Side-chain swaps in an antibody Fv modeled against ribosomal protein bS6

The target was small ribosomal subunit protein bS6 from Leptospira interrogans serogroup Icterohaemorrhagiae serovar Lai.

Target sequence: MRNYELTTITRVSSREVAKSEIQETLKKHSVSVTAEEDWGQRKLWHPIKHEEQGIFHHYKCSADPNAIEKVEKEFLINQNILRSMVVRLHG

Starting Fv, with heavy (HC) and light (LC) chains each numbered sequentially: VH: QVQLVQSGAEVKKPGASVKVSCKASGYTFTDYFMHWVRQAPGQGLEWMGRINVKSGFTKYAPRLQDRVTMTRDTSTSTVYMELSSLRSEDTAVYYCASQKDPYFYWGQGTTVTVSS VL: DVVMTQSPLSLPVTLGQPASISCKSSQSSPESELGMPLNWFQQRPGQSPRRLIYQVDDRAPGVPDRFSGSGSGTDFTLKISRVEAEDVGVYYCLQQPISYSLFGQGTRLEIK

Folding the sequences together gives this model.
Amino acid sequence: MRNYELTTITRVSSREVAKSEIQETLKKHSVSVTAEEDWGQRKLWHPIKHEEQGIFHHYKCSADPNAIEKVEKEFLINQNILRSMVVRLHG
Amino acid sequence: QVQLVQSGAEVKKPGASVKVSCKASGYTFTDYFMHWVRQAPGQGLEWMGRINVKSGFTKYAPRLQDRVTMTRDTSTSTVYMELSSLRSEDTAVYYCASQKDPYFYWGQGTTVTVSS
Amino acid sequence: DVVMTQSPLSLPVTLGQPASISCKSSQSSPESELGMPLNWFQQRPGQSPRRLIYQVDDRAPGVPDRFSGSGSGTDFTLKISRVEAEDVGVYYCLQQPISYSLFGQGTRLEIK
């Protein structure tokens, strides 16, 4: 079990569906979320999947490294998720 | 009407700690982040950190993280900032600031003076 | 460490003339490459700061339209189309990436 910070950027138009899908994927792979922050709608420097804005959401979580890899793969193919980014925490 | 009311001025000796309070009113307290920002005499603004009022999670500026602690009490709509091991360089006006875009509100500031 | 550098540090301006303040980030972080909420604040003498611009170019509530923001990547600009006497003060940029926030060192605007 390791500690991670996960940031997701989701489509504005499907933010509630995307949030639900993220939470389901995290639960499916036994990722324990210890904090969640809604960072709101932000402008993107470059369009991602034709979107110029996205909803930024931040998670503090703990999981097995293999679970994080599976989560990242599922997020990559999700049309409602523009981008995800995982940072492993030490300490 | 939104207000952030901070505790009064403090005079401290080097090595002591100070705890500044910031009481919020006029908005949904748990919907906002609370930042702390300080300004030494004649100097610019320095971001110290912020607390997610809902969850209690914090992020601190790296150069202060060993000395700063931020907490909140949702029952009194109050955020606290404590700075330990005070030095003369910590003499400043300390501001709380509440953020939920497009809104950003500031407290009146609290002067903390550290002198030997 | 990432640094926010403002220029100029002192900006004397004639009333009614435009003013322009630059804020540059020393380096993009991975988080900031996707989006960076860049804010501008004004601090009038003896007052708490107030936010003028958020999200690079959105005016905060109640801010006159003579204030505008622009920029992308690491380079950002605050413009005042016609400086008024009440605009005297110090202006700060603030970036808010995922990790932590950083102010620029400030630009003092004065009327010549």
């Amino acid at each position: 079990m390791r500690n991670y910070e996960l940031t997701t950027i989701t489509r504005v138009s499907s933010r509630e569906v995307a949030k639900s899908e993220i939470q389901e994927t995290l639960k499916k792979h036994s990722v324990s979320v210890t904090a969640e922050e809604d960072w709101g709608q932000r402008k993107l420097w470059h369009p991602i999947k034709h979107e110029e804005q996205g909803i930024f959401h931040h998670y503090k979580c703990s999981a097995d490294p293999n679970a994080i890899e599976k989560v990242e793969k599922e997020f990559l193919i999700n049309q409602n998720i523009l981008r995800s980014m995982v940072v492993r925490l030490h300490g | 009407q939104v207000q952030l009311v901070q505790s009064g001025a403090e005079v401290k000796k080097p090595g002591a700690s100070v705890k500044v309070s910031c009481k919020a009113s006029g908005y949904t307290f748990t919907d906002y982040f609370m930042h702390w920002v300080r300004q030494a005499p004649g100097q610019g603004l320095e971001w110290m950190g912020r607390i997610n009022v809902k969850s209690g999670f914090t992020k601190y500026a790296p150069r202060l993280q060993d000395r700063v602690t931020m907490t909140r009490d949702t029952s009194t709509s109050t955020v606290y900032m404590e700075l330990s091991s005070l030095r003369s360089e910590d003499t400043a006006v300390y501001y709380c600031a509440s953020q939920k875009d497009p809104y950003f509100y500031w407290g009146q500031g609290t002067t903390v003076t550290v002198s030997s | 460490d990432v640094v926010m550098t403002q220029s100029p540090l002192s900006l004397p301006v004639t009333l009614g003339q435009p003013a322009s303040i630059s804020c540059k980030s020393s380096q993009s972080s991975p988080e900031s490459e996707l989006g960076m909420p860049l804010n501008w604040f004004q601090q009038r003498p003896g007052q708490s700061p107030r936010r003028l611009i958020y999200q690079v170019d959105d005016r905060a509530p109640g801010v006159p339209d003579r204030f505008s923001g622009s920029g992308s990547g690491t380079d950002f600009t605050l413009k005042i189309s016609r400086v008024e006497a009440e605009d005297v003060g110090v202006y700060y940029c603030l970036q808010q990436p995922i990790s932590y926030s950083l102010f620029g060192q400030g630009t003092r605007l004065e009327i010549k």

All structures were computed models, and the binding outcomes drawn from them are predictions, not measurements.

The first variant changed LC isoleucine 98 to tyrosine in CDR-L3, where the isoleucine lay against target Thr7 and His58. Against the starting design, predicted binding was about equivalent, so the start remained the incumbent. The tyrosine kept His58, reached Trp39 and hydrogen-bonded to Glu37, but gave up Thr7, perhaps making an even trade.

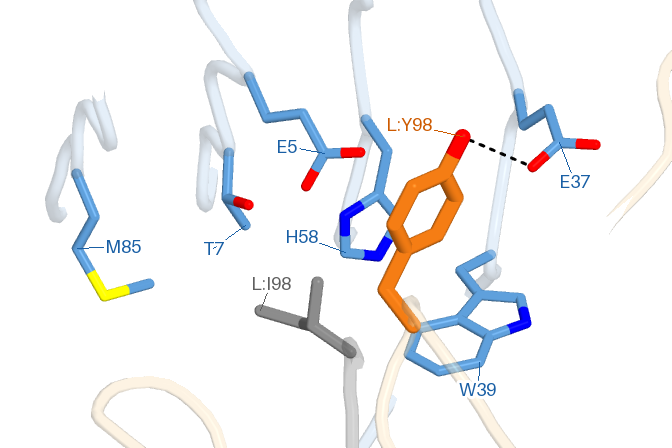
LC isoleucine 98 to tyrosine near target Thr7, Glu37, Trp39 and His58, with the old side chain gray, the new one orange and target residues blue. Each close-up shows one of several predicted models, with close polar atoms joined by dashes; the discussion ignores those that don't recur across predictions.

The second variant combined LC methionine 36 to lysine in CDR-L1 with LC glutamine 96 to glutamate in CDR-L3. The methionine had rested on target Trp45, and the glutamine had grazed Arg42. Predicted binding moved upward, and both swaps were kept. LC Glu96 formed a salt bridge and a backbone hydrogen bond with Arg42. LC Lys36 lay along target Lys43, Leu44 and Trp45 and paired its backbone with that of Lys43. These gains plausibly outweighed repulsion between the two lysines, although neither swap was tested alone.

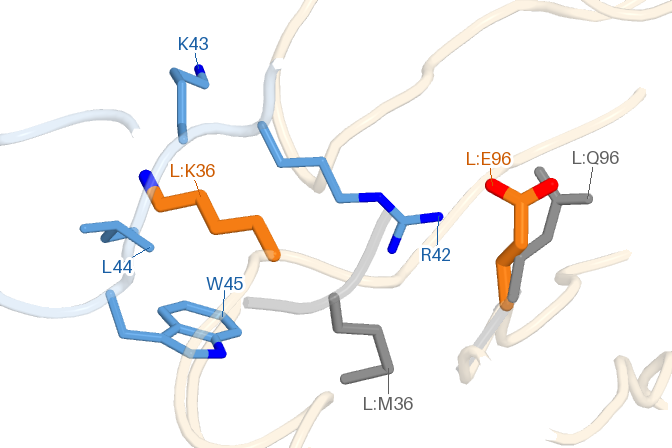
LC methionine 36 to lysine and LC glutamine 96 to glutamate beside target Arg42, Lys43, Leu44 and Trp45.

Next came HC asparagine 52 to phenylalanine in CDR-H2, where the asparagine by then only brushed target Glu37. The predicted change in binding was an increase, and this variant became the incumbent. The ring covered Glu37 and Asp38, while HC Phe33 reached target Asp38, HC Phe57 reached His58 and HC Ser55 hydrogen-bonded to the Glu36 backbone. Even acidic residues offer carbon atoms to pack against, and a broad ring probably used that surface better than a short amide.

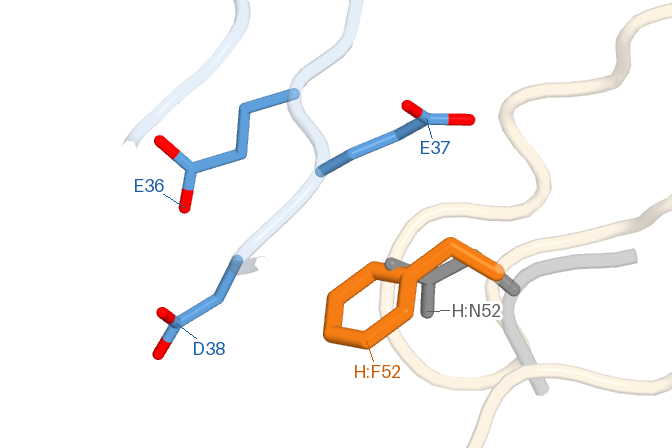
HC asparagine 52 to phenylalanine beside target Glu36, Glu37 and Asp38.

HC phenylalanine 52 to leucine was then paired with LC glycine 35 to leucine. The phenylalanine had covered target Glu37 and Asp38, and the CDR-L1 glycine had made a backbone hydrogen bond to Trp45. According to the model, the pair likely diminished binding greatly, and it was dropped. HC Leu52 held only Asp38, and neighboring HC contacts with the acidic strand fell away. LC Leu35 met target Arg42 and Phe56 but lacked the hydrogen bond. Either the missing ring or added bulk in the loop could have been responsible.

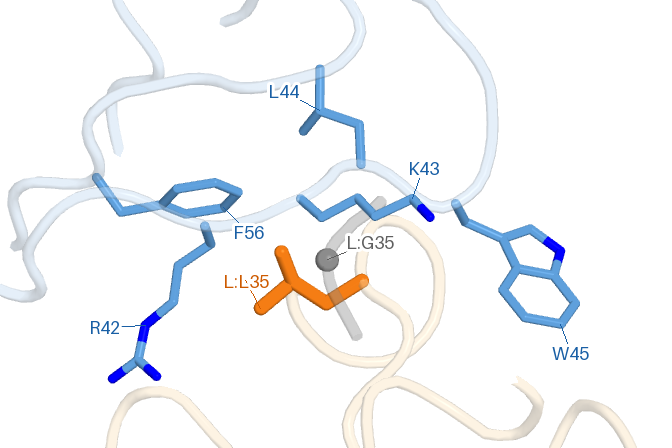
LC glycine 35 to leucine among target Arg42, Lys43, Leu44, Trp45 and Phe56.

The fifth variant changed LC leucine 34 to proline in CDR-L1. The leucine had contacted target Ile9, Arg83 and Met85, with a main-chain hydrogen bond to Trp45. Relative to the incumbent, predicted binding was stronger, and the proline was adopted. It kept that bond and sat against Ile9, Phe56 and Met85, although LC Ser32 lost its own bond to Trp45. A compact, rigid ring may have suited this largely nonpolar patch in the loop's existing arrangement.

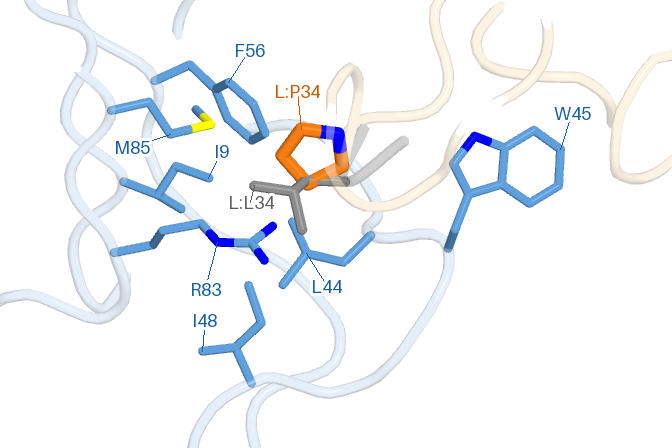
LC leucine 34 to proline near target Ile9, Trp45, Phe56, Arg83 and Met85.

In the same loop, LC proline 30 to valine was combined with LC glutamate 33 to leucine. The proline had no consistent target contact, and the glutamate only skimmed target Trp45. The direction of predicted binding was downward, and the incumbent stayed. LC Val30 made no lasting contact, while LC Leu33 reached target Met85 and LC Pro34 lost Phe56. The new nonpolar contact may have come at the expense of the loop's fit.

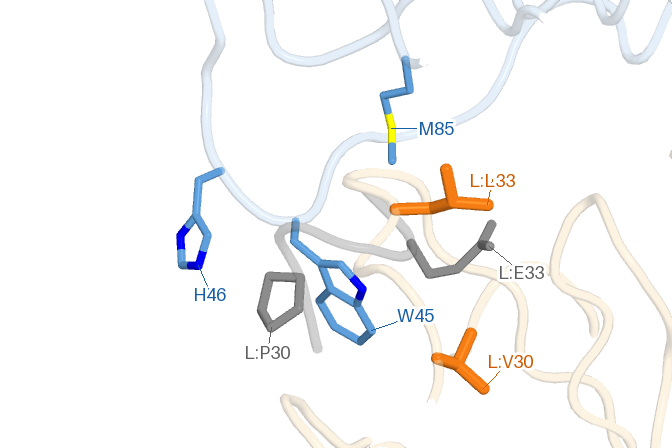
LC proline 30 to valine and LC glutamate 33 to leucine near target Trp45, His46 and Met85.

The seventh variant joined LC proline 30 to valine with LC proline 37 to asparagine. The first proline stood clear of the target, and the second lightly touched target Arg42. An increase in binding was computed, and both swaps were carried forward. LC Val30 now leaned on target Trp45 and LC Glu96 reached Trp39, while LC Asn37 stayed marginal and LC Gly35 lost its bond to Trp45. Removing two prolines may have let CDR-L1 resettle, since the valine's contact evidently depended on the accompanying swap.

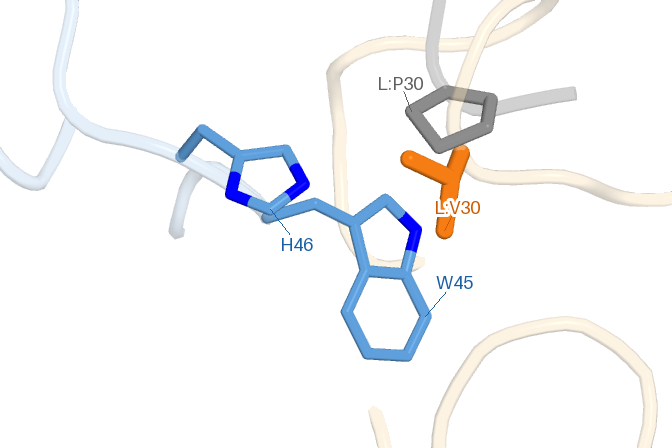
LC proline 30 to valine beside target Trp45 and His46.

HC phenylalanine 33 to tryptophan in CDR-H1 came with LC asparagine 37 to glutamine. The phenylalanine had lain on target Glu37 and Trp39, and the asparagine had grazed Arg42. The model suggested that these swaps greatly diminished binding, and neither was retained. HC Trp33 added contact with Asp38 and a hydrogen bond to Glu37, and LC Gln37 pressed on Arg42. However, LC Glu96 lost its backbone bond to Arg42, and LC Lys36 came close to the like charge of target Lys43. The larger side chains may have displaced better interactions.

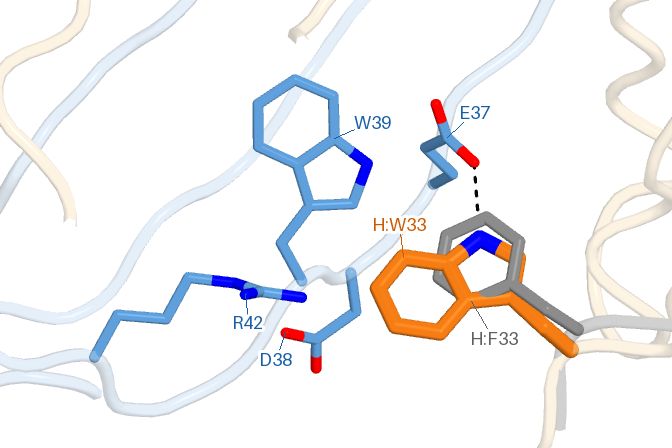
HC phenylalanine 33 to tryptophan near target Glu37, Asp38, Trp39 and Arg42.

The ninth variant changed LC serine 29 to asparagine, at a CDR-L1 position without regular target contact. Compared with the incumbent, predicted binding was roughly equivalent, and the serine stayed. The asparagine also failed to engage the target, which probably explained why exchanging small polar side chains mattered little.

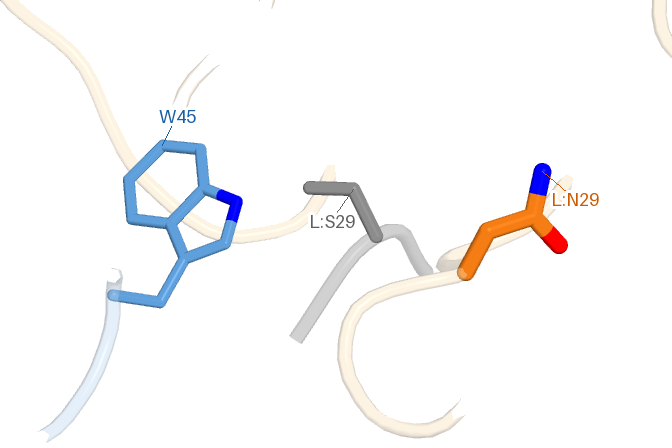
LC serine 29 to asparagine, shown with target Trp45.

HC arginine 50 to leucine in CDR-H2 was tested with LC glutamate 96 to threonine. The arginine had formed a salt bridge with target Glu37, the glutamate another with Arg42, and both had touched Trp39. Predicted binding moved sharply downward, and the pair was discarded. The complex could not be modeled reliably, so no new contacts could be assigned. Losing two complementary charges at once was a plausible cause, though their separate contributions remained unknown.

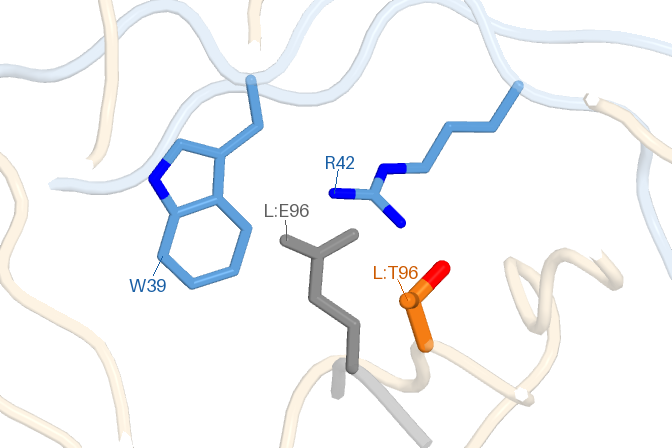
LC glutamate 96 to threonine, shown with target Trp39 and Arg42.

The eleventh variant changed LC glycine 35 to asparagine. The glycine had been in light contact with target Lys43, Trp45 and Phe56. The computed effect on binding was a decrease, so the glycine remained. The asparagine met Phe56 and made a backbone hydrogen bond to Trp45, but LC Gln55 lost its bond to the target Gln41 backbone, and LC Lys36 approached target Lys43. Together with the earlier leucine, this suggested that the loop needed glycine's small size or backbone freedom here.

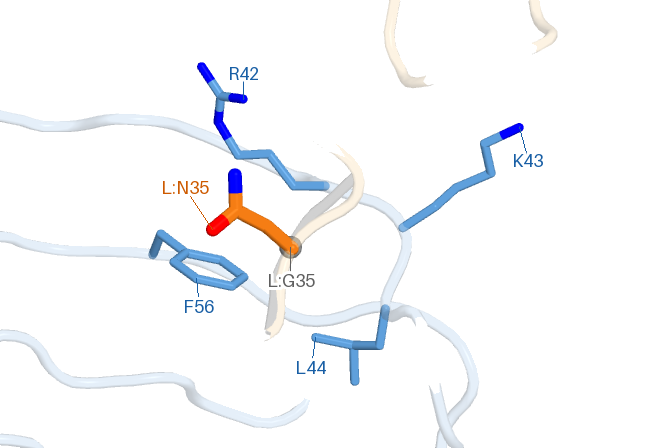
LC glycine 35 to asparagine among target Arg42, Lys43, Leu44 and Phe56.

HC serine 55 to asparagine was combined with LC proline 34 to threonine. The CDR-H2 serine had touched target Ala35 and Glu36 and bonded to the Glu36 backbone. The proline had contacted Ile9, Phe56, Arg83 and Met85 and shared a main-chain bond with Trp45. By the model's account, binding was likely much diminished, and the incumbent stood. HC Asn55 kept only the hydrogen bond, and LC Thr34 made just a backbone bond to target Arg42. HC Lys54 also neared target Lys19. Lost packing in both chains, perhaps with this repulsion, offered a likely explanation.

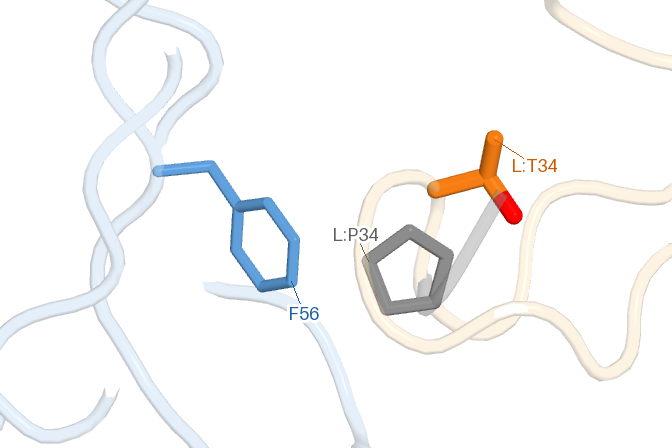
LC proline 34 to threonine near target Phe56, with the old binder laid onto the new pose.

The thirteenth variant paired HC aspartate 101 to glutamate in CDR-H3 with LC valine 30 to glycine. The aspartate had brushed target Arg42, and the valine had rested on Trp45. Against the incumbent, predicted binding was far weaker, and both swaps were dropped. HC Glu101 found no stable partner, LC Gly30 scarcely reached Trp45, and CDR-H2 lost packing on target Glu36 and Trp39. Removing the valine side chain may have loosened the loop, but the glutamate could also have contributed.

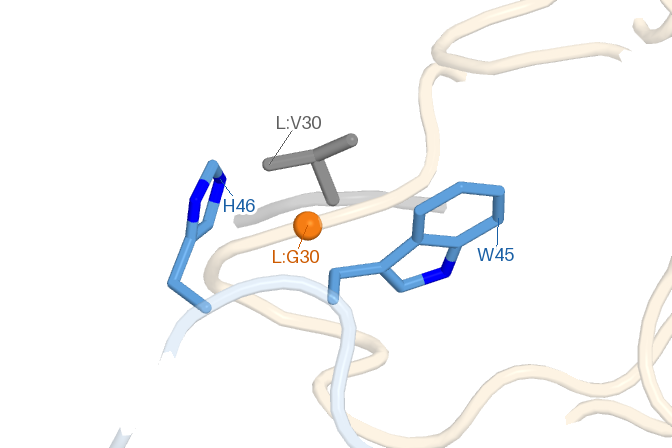
LC valine 30 to glycine beside target Trp45 and His46.

Four swaps then came together: HC arginine 50 to threonine, HC phenylalanine 57 to leucine, LC proline 34 to valine and LC aspartate 58 to leucine. The arginine and the CDR-L2 aspartate had formed salt bridges with target Glu37 and Lys43, respectively. The phenylalanine had spanned Ala35 through Glu37, His58 and Lys60, and the proline had occupied the patch around Ile9. Predicted binding went steeply downward, and nothing was kept. No dependable placement of the Fv emerged. Losing two salt bridges and a broad aromatic contact probably removed too much support.

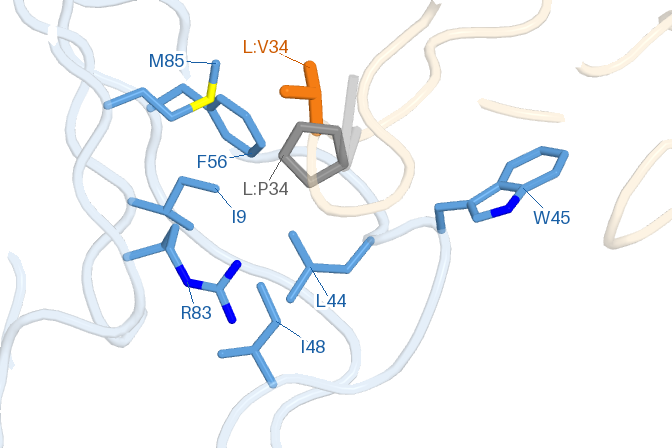
LC proline 34 to valine, shown with target Ile9, Trp45, Phe56, Arg83 and Met85.

HC phenylalanine 57 to tryptophan was paired with LC proline 34 to leucine. The phenylalanine had bridged the target strands carrying Glu36 and His58, and the proline had touched Ile9, Phe56, Arg83, Met85 and Trp45. A large decrease in binding was predicted, leaving the incumbent in place. HC Trp57 lost Glu36 and His58, neighboring HC Arg50 and Ser55 lost packing, and LC Leu34 missed target Phe56. The larger ring may have seated CDR-H2 poorly, although its effect was not isolated.

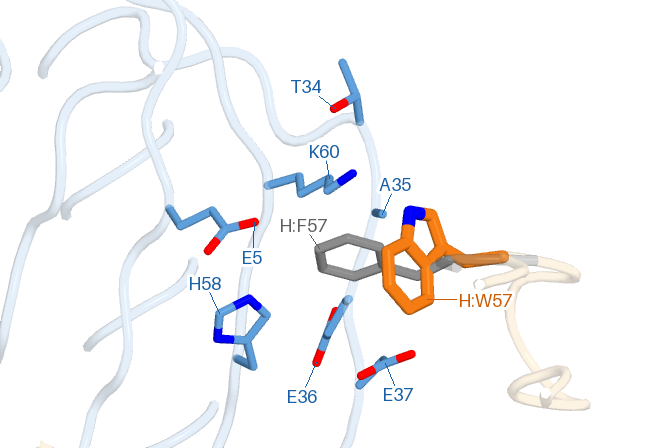
HC phenylalanine 57 to tryptophan near target Ala35, Glu36, Glu37, His58 and Lys60.

The sixteenth variant combined HC aspartate 101 to glycine, LC serine 29 to asparagine, LC proline 34 to leucine and LC proline 97 to glycine. The aspartate had grazed target Arg42, the serine had made no regular contact, LC Pro34 had filled the Ile9 patch, and LC Pro97 had skimmed Trp39. The model indicated that the set likely enhanced binding, and it became the incumbent. LC Leu34 moved onto target Trp39 and made a backbone bond with Arg42. LC Gly35 and Lys36 gained backbone bonds to Trp45 and Arg42, respectively, and LC Glu33 reached Met85. Neither new glycine held the target, and LC Asn29 only brushed Trp45. Added flexibility may have allowed this rearrangement, but no single swap could be credited.

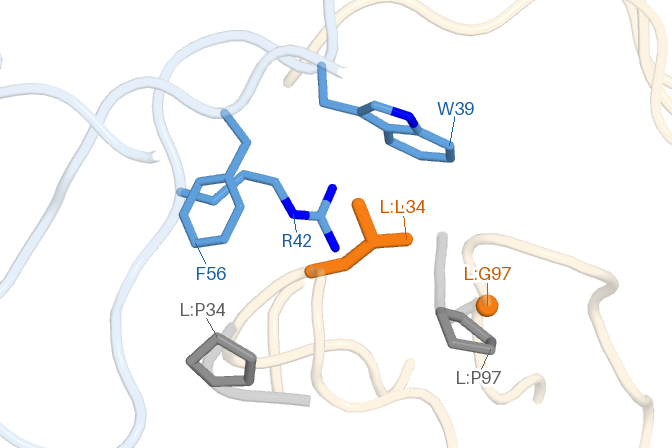
LC proline 34 to leucine and LC proline 97 to glycine near target Trp39, Arg42 and Phe56, with the old binder laid onto the new pose.

The seventeenth variant joined HC phenylalanine 52 to tyrosine with LC asparagine 29 to valine. The phenylalanine had covered target Glu37 and Asp38, and the asparagine had lightly touched Trp45. Versus the incumbent, predicted binding was weaker, and the pair was not adopted. HC Tyr52 added Glu36 and LC Val29 settled on Trp45, but LC Leu34 left Trp39 and Arg42 and returned to Ile9 and Trp45. Undoing the loop rearrangement may have cost more than the added packing supplied.

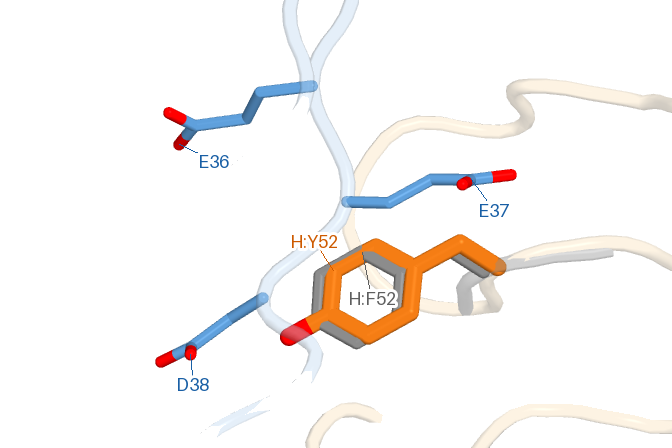
HC phenylalanine 52 to tyrosine beside target Glu36, Glu37 and Asp38.

The best design overall was therefore the sixteenth variant, which had a confidently modeled interface and was predicted to bind far better than the start. It carried HC Phe52 and Gly101 and LC Asn29, Val30, Lys36, Asn37, Glu96 and Gly97, with LC position 34 back at its original leucine.

Final sequence: VH: QVQLVQSGAEVKKPGASVKVSCKASGYTFTDYFMHWVRQAPGQGLEWMGRIFVKSGFTKYAPRLQDRVTMTRDTSTSTVYMELSSLRSEDTAVYYCASQKGPYFYWGQGTTVTVSS VL: DVVMTQSPLSLPVTLGQPASISCKSSQSNVESELGKNLNWFQQRPGQSPRRLIYQVDDRAPGVPDRFSGSGSGTDFTLKISRVEAEDVGVYYCLQEGISYSLFGQGTRLEIK

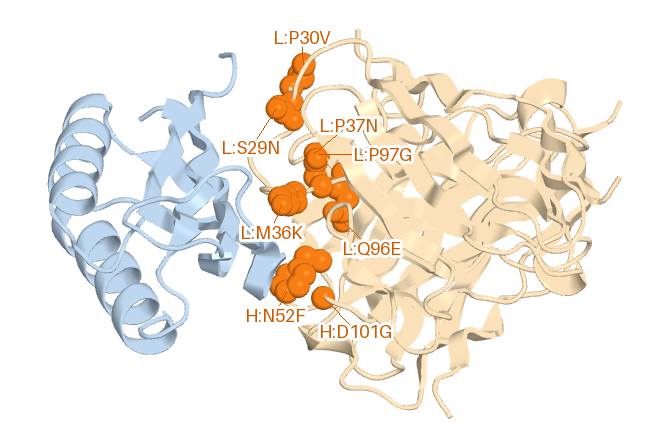
The final complex, with the target pale blue, the binder pale orange and side chains that differ from the start as orange spheres.

Overall, the predictions favored phenylalanines at HC positions 33, 52 and 57 over the target strand from Ala35 to Trp39, with HC Ser55 bonding to its backbone. They also favored complementary charges: HC Arg50 for target Glu37, HC Lys59 for Glu5, LC Glu96 for Arg42, and LC Asp57 and Asp58 for Lys43. Around target Trp45, the preferred design offered nonpolar surface from LC Val56, Phe76 and the long side chain of Lys36, along with backbone hydrogen bonds from CDR-L1. Glycine was favored at LC position 35, whereas LC position 34 suited proline or leucine depending on the loop's arrangement.

The predictions argued against removing salt bridges, resizing the HC phenylalanines or giving LC position 35 a side chain, although only the last was tested in isolation. Extra contacts at a swapped residue often accompanied weaker predicted binding when its neighbors lost theirs.